How does a small protein get a grip on a surface that mixes oily side chains with charged ones? The target here, a nuclear transport factor 2 family protein from Actinomycetes, presents leucines, alanines and tyrosines alongside histidines and many arginines. Burying the nonpolar groups is generally favorable, but any polar group stripped of its water needs a new partner in return.

Target sequence: MRRHQGGRIVERLTSTDAELRQLRDRAEIADLCTRYAYALDRKDWVAVAETFLDDAVFEHPGGRLRGAEAIVHRARTALERLDATQHLIGSITVAVDGDSARARCYFHAQHVRAGTPGGDLYTIAGSYADRLVRTTAGWRIAERLQEYSWRSGNRQVVSG

Starting minibinder, 72 residues: SEEKELKEEVMNQAFLLYIEFGDAEKIKKGFEKYIKKSKKFTEAQKKRLRELFDENFDEMLAHFEKEGGGSV

Modelled complex:
Amino acid sequence: MRRHQGGRIVERLTSTDAELRQLRDRAEIADLCTRYAYALDRKDWVAVAETFLDDAVFEHPGGRLRGAEAIVHRARTALERLDATQHLIGSITVAVDGDSARARCYFHAQHVRAGTPGGDLYTIAGSYADRLVRTTAGWRIAERLQEYSWRSGNRQVVSG
Amino acid sequence: SEEKELKEEVMNQAFLLYIEFGDAEKIKKGFEKYIKKSKKFTEAQKKRLRELFDENFDEMLAHFEKEGGGSV
């Protein structure tokens, strides 16, 4: 009886620690997704690279990128010449399994380039589906799938 | 495979040129400039990259027009 009760108490305490770890991991991963969006909008390419593993894979409608350097190069090429962007991240779901995790979110990305014939604004709505791993420096995106859902506004804003 | 990797390279570079320039002739010129300056590829690989680009250009451009650029 006492050992059974003692075992139940230890099990309960262990479960609480696991629950706290899960909550912290989910919060950190959601924060990482949000930091990525701010990094893009600030054109902080170092911060963009830091959200990914060095050998991360980023799949998007225009192809597949291998490595954080390639991911940053695409981001700079696409966004650096624009006057502004705003990536709103939401509907975040996270599933943590030890040192690995999966996350999904929606994004709405406004793009602005003043003086574009036809209008200055172009919006893309889409999603990210991520596989993440825990590192000594925190969680990092190992694989990202970007999909577009719809667009609105003047496409010429982003096409050059 | 090497062929798969070269196809990925063509697609990625063509897309980057598409989002930067948006014009078919500028994309073609930019791809040739990229290949000429590259130190990553052998001459045989450069020949294959040019072939893959030429063979798939119209399909890639149509795909990029449908999917668009922007958001990363």
């Amino acid at each position: 009886m006492r050992r059974h009760q003692g075992g139940r108490i230890v099990e309960r305490l262990t479960s609480t620690d696991a629950e706290l770890r899960q909550l912290r991991d989910r919060a950190e991963i959601a924060d990482l997704c949000t930091r990525y969006a701010y990094a893009l909008d600030r054109k902080d390419w170092v911060a963009v690279a830091e959200t990914f593993l060095d050998d991360a894979v980023f799949e998007h409608p225009g192809g597949r990128l291998r490595g954080a350097e390639a991911i940053v190069h695409r981001a700079r090429t696409a966004l650096e010449r624009l006057d502004a962007t705003q990536h709103l991240i939401g509907s975040i779901t996270v599933a943590v399994d030890g040192d690995s995790a999966r996350a999904r979110c929606y994004f709405h990305a406004q793009h602005v380039r003043a003086g574009t014939p036809g209008g200055d604004l172009y919006t893309i709505a889409g999603s990210y589906a991520d596989r993440l791993v825990r590192t000594t420096a925190g969680w990092r995106i190992a694989e990202r799938l970007q999909e577009y859902s719809w667009r609105s506004g003047n496409r010429q804003v982003v096409s050059g | 495979s090497e062929e798969k990797e070269l196809k990925e390279e063509v697609m990625n570079q063509a897309f980057l040129l598409y989002i930067e320039f948006g014009d078919a002739e500028k994309i073609k010129k930019g791809f040739e400039k990229y290949i000429k300056k590259s130190k990553k590829f052998t001459e045989a690989q450069k020949k294959r990259l040019r072939e893959l680009f030429d063979e798939n250009f119209d399909e890639m451009l149509a795909h990029f027009e449908k999917e668009g650029g922007g958001s990363v």

Every structure and effect described here comes from a computer's prediction and assessment of the interface, not from measurement. Each candidate carries replacements chosen by a script and is compared with the parent, the best design up to that point.

Q: What happens with Ile19Asn in the binder's first helix and Gly70Leu in its C-terminal tail?

A: Predicted affinity falls. One replacement trades a hydrophobic side chain for an amide, and the other adds bulk to a flexible stretch. Neither parent nor candidate can be placed reliably on the target, so no contacts explain the result.

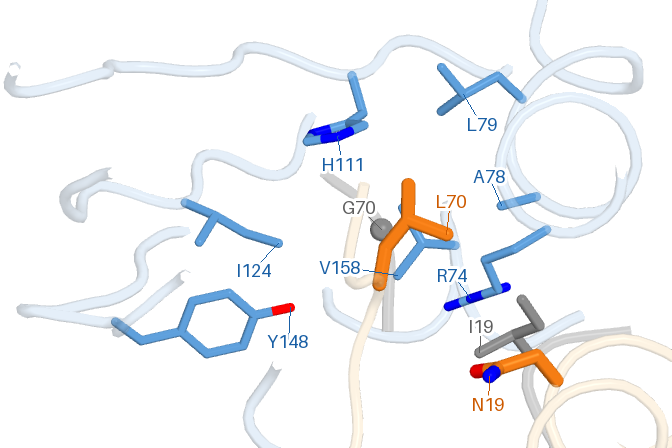
Gly70Leu and Ile19Asn, with old side chains in gray, new ones in orange, and target residues, including Arg74, Ala78 and Tyr148, in blue. Only one of the repeated predictions is pictured each time, with dashes for its possible hydrogen bonds; the discussion ignores those that don't recur across predictions.

Q: How do Met11Arg and Glu20Pro, both in the first helix, fare?

A: The pair underperforms in silico. Arginine adds a charge and proline tends to disrupt helices, but with the binding geometry still uncertain, neither can be singled out.

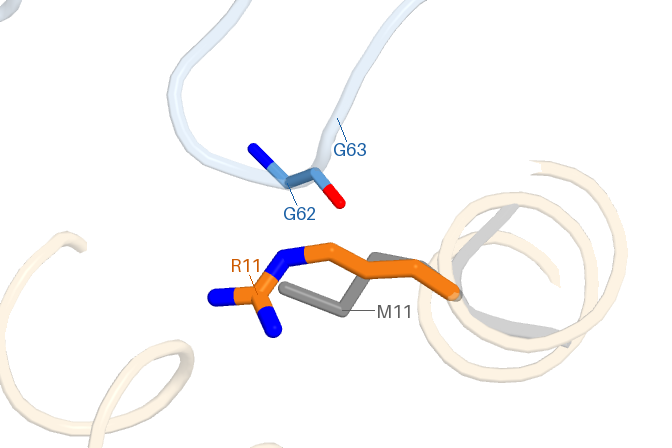
Met11Arg with target Gly62 and Gly63.

Q: What about Gly22Asp, in the loop after the first helix, with Glu65Asp in the third?

A: The predicted effect is negative. The loop loses a flexible glycine, and the helix receives a poorer helix former. Either could matter, though there is no dependable complex to inspect.

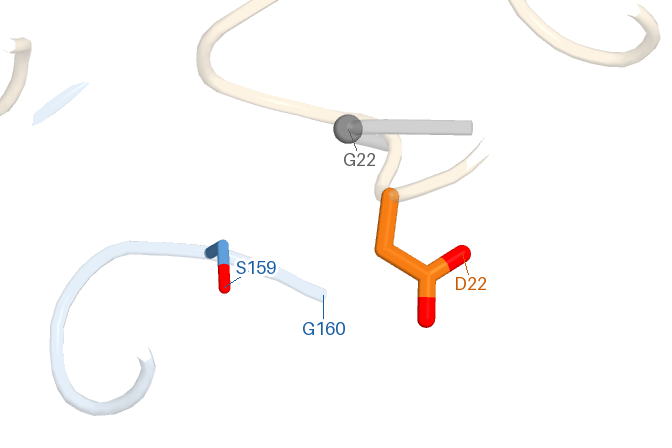
Gly22Asp with target Ser159 and Gly160.

Q: What comes of pairing Phe15Ile in the first helix with Glu67Leu in the third?

A: This candidate is expected to be a weaker binder. Aliphatic side chains take the place of an aromatic ring and a carboxylate, and the binder's position remains unresolved.

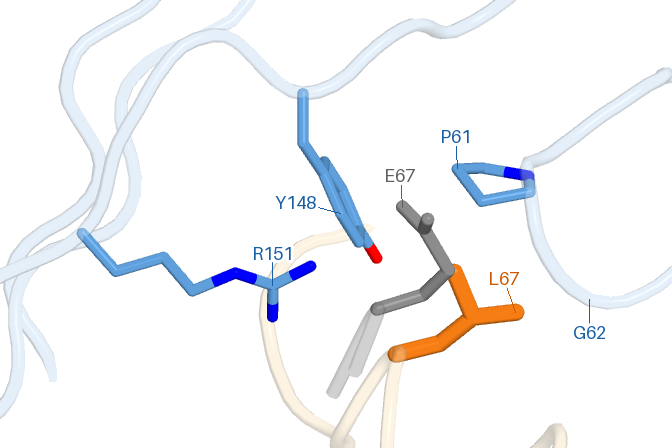
Glu67Leu with target Pro61, Gly62, Tyr148 and Arg151.

Q: How does the binder respond to His63Met in the third helix and Gly69Tyr in the tail?

A: Predicted binding is reduced. Both replacements offer more nonpolar surface, yet no well-defined complex emerges. The starting design remains the parent.

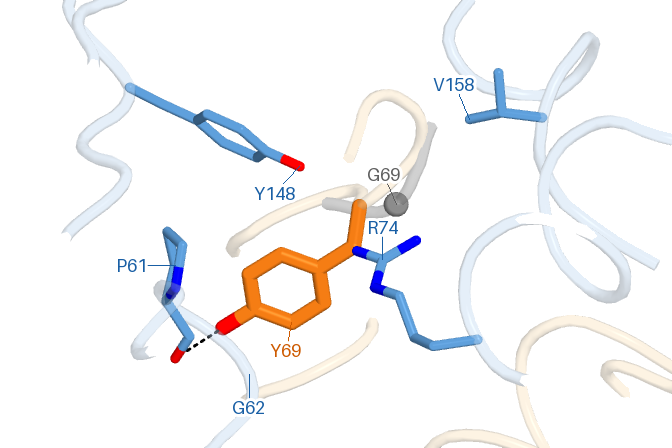
Gly69Tyr with target Pro61, Arg74, Tyr148 and Val158.

Q: What does Val72Ala do at the tip of the tail?

A: Predicted affinity rises sharply, and this candidate becomes the parent. Where the valine version has no reliable placement, the binder now settles onto the target. Its Ala72 backbone hydrogen-bonds to target Tyr36 and Arg74, and the residue nestles against target Leu40, Arg74 and Ala75. The likely reason is size: a methyl group may fit where branched valine cannot, bringing the backbone within reach of its polar partners.

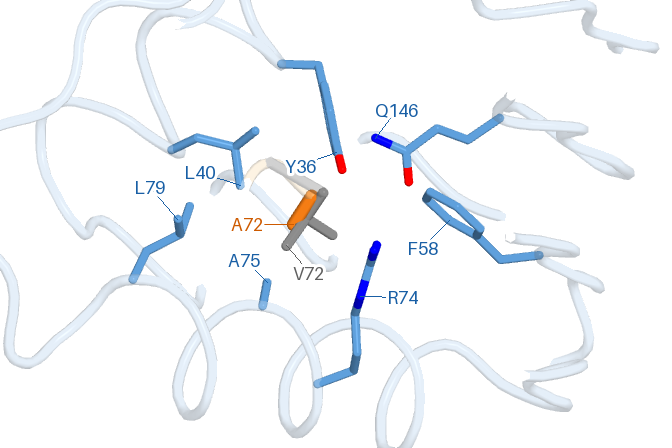
Val72Ala with target Tyr36, Leu40, Arg74 and Ala75.

Q: What is the effect of Leu16Ile in the first helix?

A: It underperforms the new parent in silico. Leucine rests against target His73, Arg74 and Thr77, while isoleucine keeps the first two and loses Thr77. These side chains are isomers, so shape is the probable cause, with branching nearer the backbone covering this target helix less well.

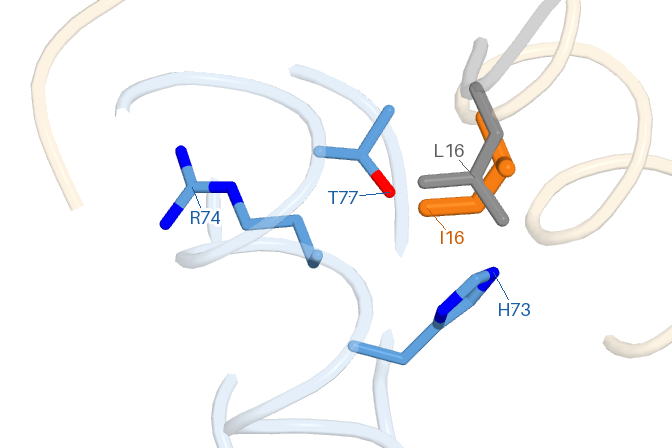
Leu16Ile with target His73, Arg74 and Thr77.

Q: And Met11Ile, in the same helix?

A: Predicted affinity falls. Methionine lies against target Gly62, whereas isoleucine only grazes Gly62 and Gly63. Binder Glu8 also loses its packing against target Arg64, and binder Ile19 its main-chain hydrogen bond with target Gly160. Glycine offers no side chain to meet halfway, so a long, flexible partner may suit this loop better.

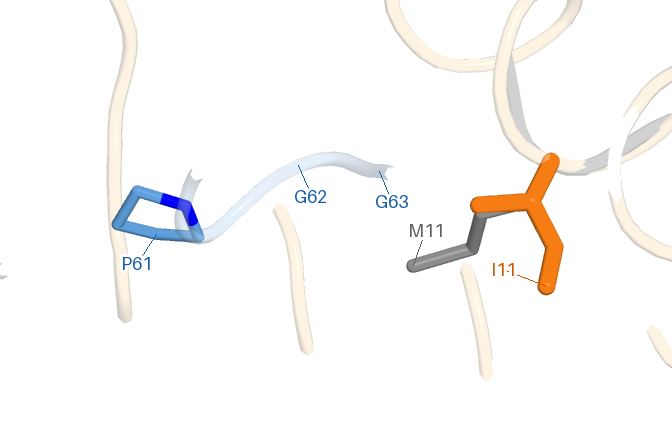
Met11Ile with target Pro61, Gly62 and Gly63.

Q: What happens when Ile19Asn is combined with Ala72Val?

A: Predicted binding is greatly reduced, and the binder no longer has a trustworthy position. In the parent, Ile19 contacts target Thr77 and Ala78, while its backbone bonds to target Arg81 and Gly160. Restoring valine undoes the earlier gain at the tail and could explain the drop alone, so the asparagine's share is unknown.

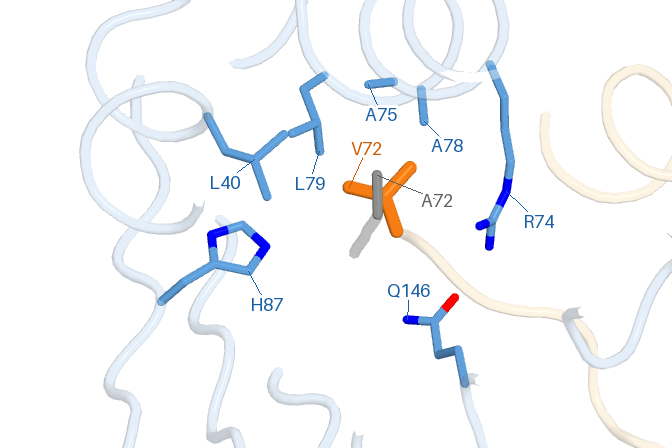
Ala72Val with target Leu40, Arg74, Ala75 and Leu79.

Q: How does Asn12His, in the first helix, fare?

A: The predicted effect is strongly negative. Binder Asn12 hydrogen-bonds to the backbone of target Arg64, and with histidine the whole arrangement becomes uncertain. A strand's backbone has little freedom to adjust, so a bulkier ring may fail to reproduce the small amide's bonding geometry.

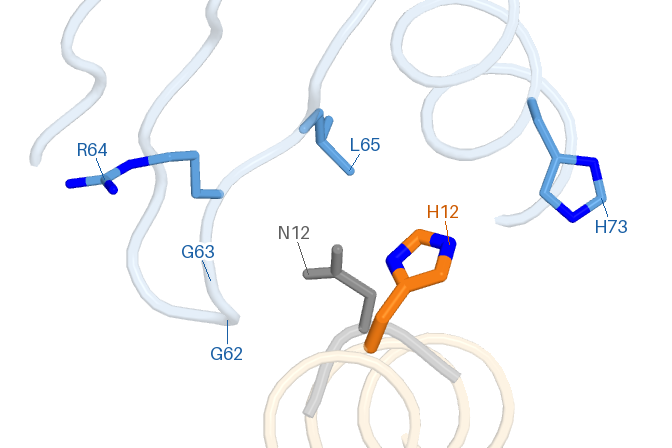
Asn12His with target Gly63, Arg64, Leu65 and His73.

Q: What do Phe21Ala and Gly22Leu do where the first helix turns into a loop?

A: Together they are expected to make a weaker binder. Both original residues just brush target Gly160. Leu22 still does, Ala21 has no persistent contact, and binder Glu20 gains packing against target Thr77. These small shifts do not readily explain the loss, which might arise within the binder's own fold.

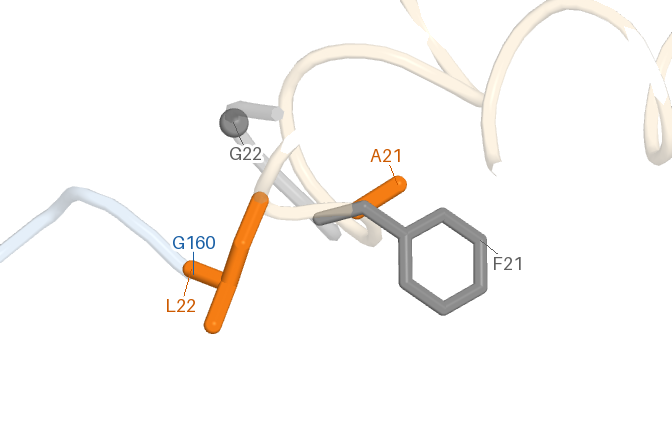
Gly22Leu and Phe21Ala with target Gly160.

Q: What follows from Glu65Asn in the third helix?

A: Predicted binding is essentially unchanged, and the parent stays. Either residue hydrogen-bonds to target Arg155 through its own backbone, which probably explains why the side chain's charge is dispensable.

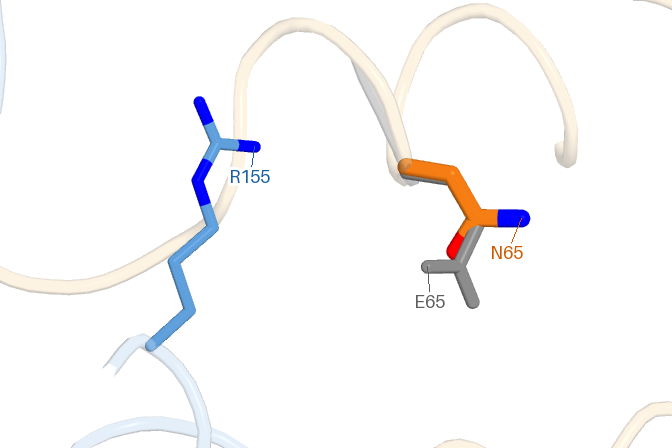
Glu65Asn with target Arg155.

Q: How does Tyr18Ser, in the first helix, compare with the parent?

A: Predicted affinity falls steeply. Tyrosine only skims target Arg155 and Gly160, and serine makes no lasting contact. Elsewhere, binder Met11 loses its packing with target Gly62, as does binder Leu16 with target His73, although the binder's Ser71 backbone gains bonds to target Gln146 and Tyr148. The ring's direct contacts seem too light for such an effect, so it may help hold the helix in position.

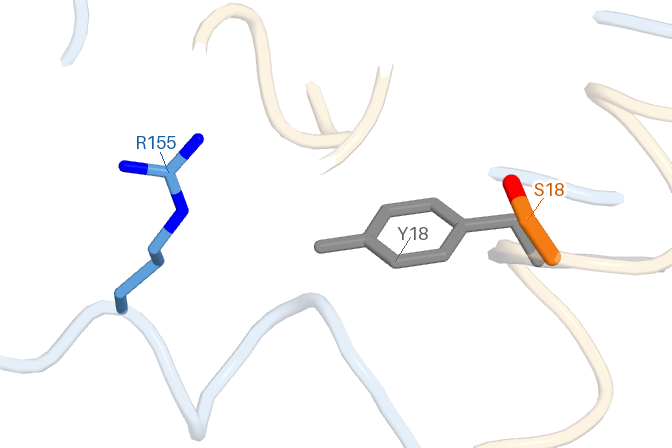
Tyr18Ser with target Arg155.

Q: What about Phe15Met, one turn back along that helix?

A: It underperforms badly in silico. Phenylalanine sits against target His60 and Gly62, but with methionine no reliable complex is predicted. A flat, rigid ring plausibly covers a histidine and exposed glycine backbone in a way that a flexible hydrophobic chain cannot.

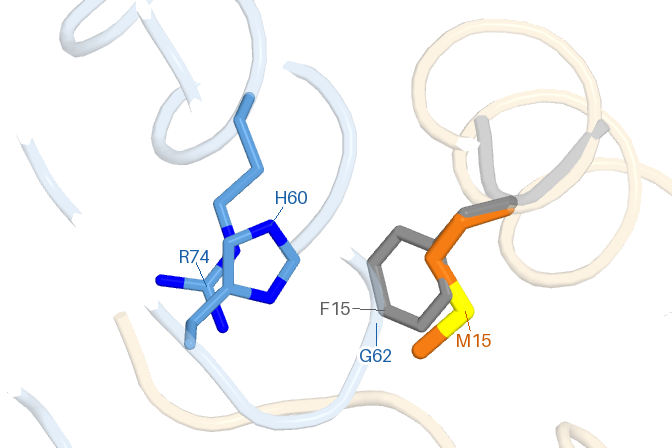
Phe15Met with target His60, Gly62 and Arg74.

Q: What results from Tyr18Trp in the first helix plus Glu67Tyr in the third?

A: Predicted affinity holds about level, and neither replacement is kept. Trp18 lacks even tyrosine's light contacts, yet the steep fall seen with serine is absent, suggesting that aromatic bulk matters here. Tyr67 retains the backbone bond to target Arg151 but gives up glutamate's salt bridge to it and the packing against target Pro61. Binder Leu16 also loses target His73. The salt bridge looks expendable, although the two replacements could be offsetting each other.

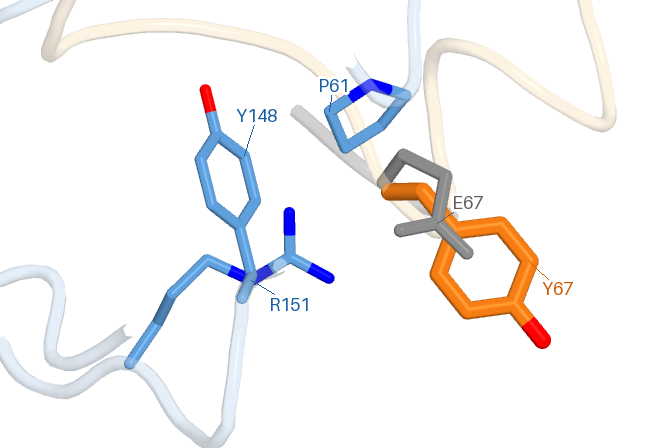
Glu67Tyr with target Pro61, Tyr148 and Arg151.

Q: How do Phe15Tyr in the first helix and Gly69Pro in the tail fare?

A: Predicted binding is improved, and both are carried forward. Tyr15 preserves the ring's contacts with target His60 and Gly62. Binder Gly69 only grazes target Tyr122, Ile124, Tyr148 and Val158, whereas proline presses against Tyr122, Arg155, Val158 and Ser159 and bonds to Tyr122 through its backbone.

New hydrogen bonds link the backbones of binder Tyr18 and Ala72 to target Ser159 and Tyr128, respectively. Those from binder Gly70 to target Tyr148 and binder Ser71 to target His111 disappear, as does binder Leu16's contact with target His73. Proline may both fill space and stiffen the tail, but neither replacement is tested alone, so the credit belongs to the pair.

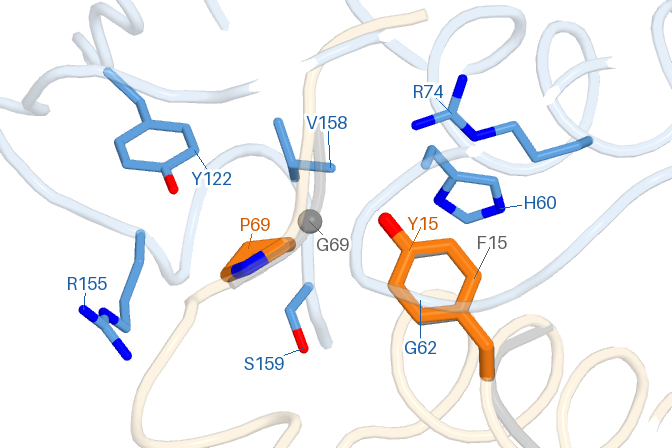
Gly69Pro and Phe15Tyr with target His60, Gly62, Tyr122, Arg155, Val158 and Ser159.

The best design overall combines Phe15Tyr, Gly69Pro and Val72Ala. It has a confidently modelled interface and is expected to be a much stronger binder than the starting design.

Final sequence: SEEKELKEEVMNQAYLLYIEFGDAEKIKKGFEKYIKKSKKFTEAQKKRLRELFDENFDEMLAHFEKEGPGSA

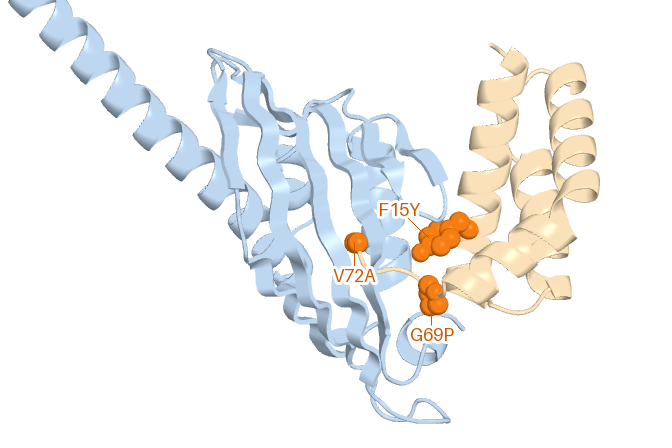
The whole final complex, with the target in pale blue, the binder in pale orange, and side chains that differ from the start as orange spheres.

For this target, the predictions favor a binder that combines a closely fitted helix with a tail ending in a small residue. Ala72 is the clearest lesson: in the final model it tucks against target Leu40, Ala75 and Leu79 while its backbone bonds to target Tyr36 and Tyr128. Nearby, binder Ser71 hydrogen-bonds to target His87, and proline at binder position 69, favored together with Tyr15, adds compact nonpolar packing.

Along the binder's first helix, the predictions prefer a long, flexible methionine at 11, a small amide at 12, an aromatic ring at 15, leucine at 16 and probably a large aromatic at 18. Binder Ile19 supplies hydrophobic contact, and Glu8 forms salt bridges with target Arg64 and Arg66, though neither contribution is isolated. The third helix appears more tolerant at 65 and 67, where backbone hydrogen bonds survive a change of side chain.

The choices to avoid, by these predictions, are valine at 72, histidine at 12, methionine at 15 and serine at 18, followed by isoleucine at 11 or 16 and the pairing of Ala21 with Leu22. Several of these swap one hydrophobic residue for another, which suggests that this site asks for a matching shape as well as matching chemistry.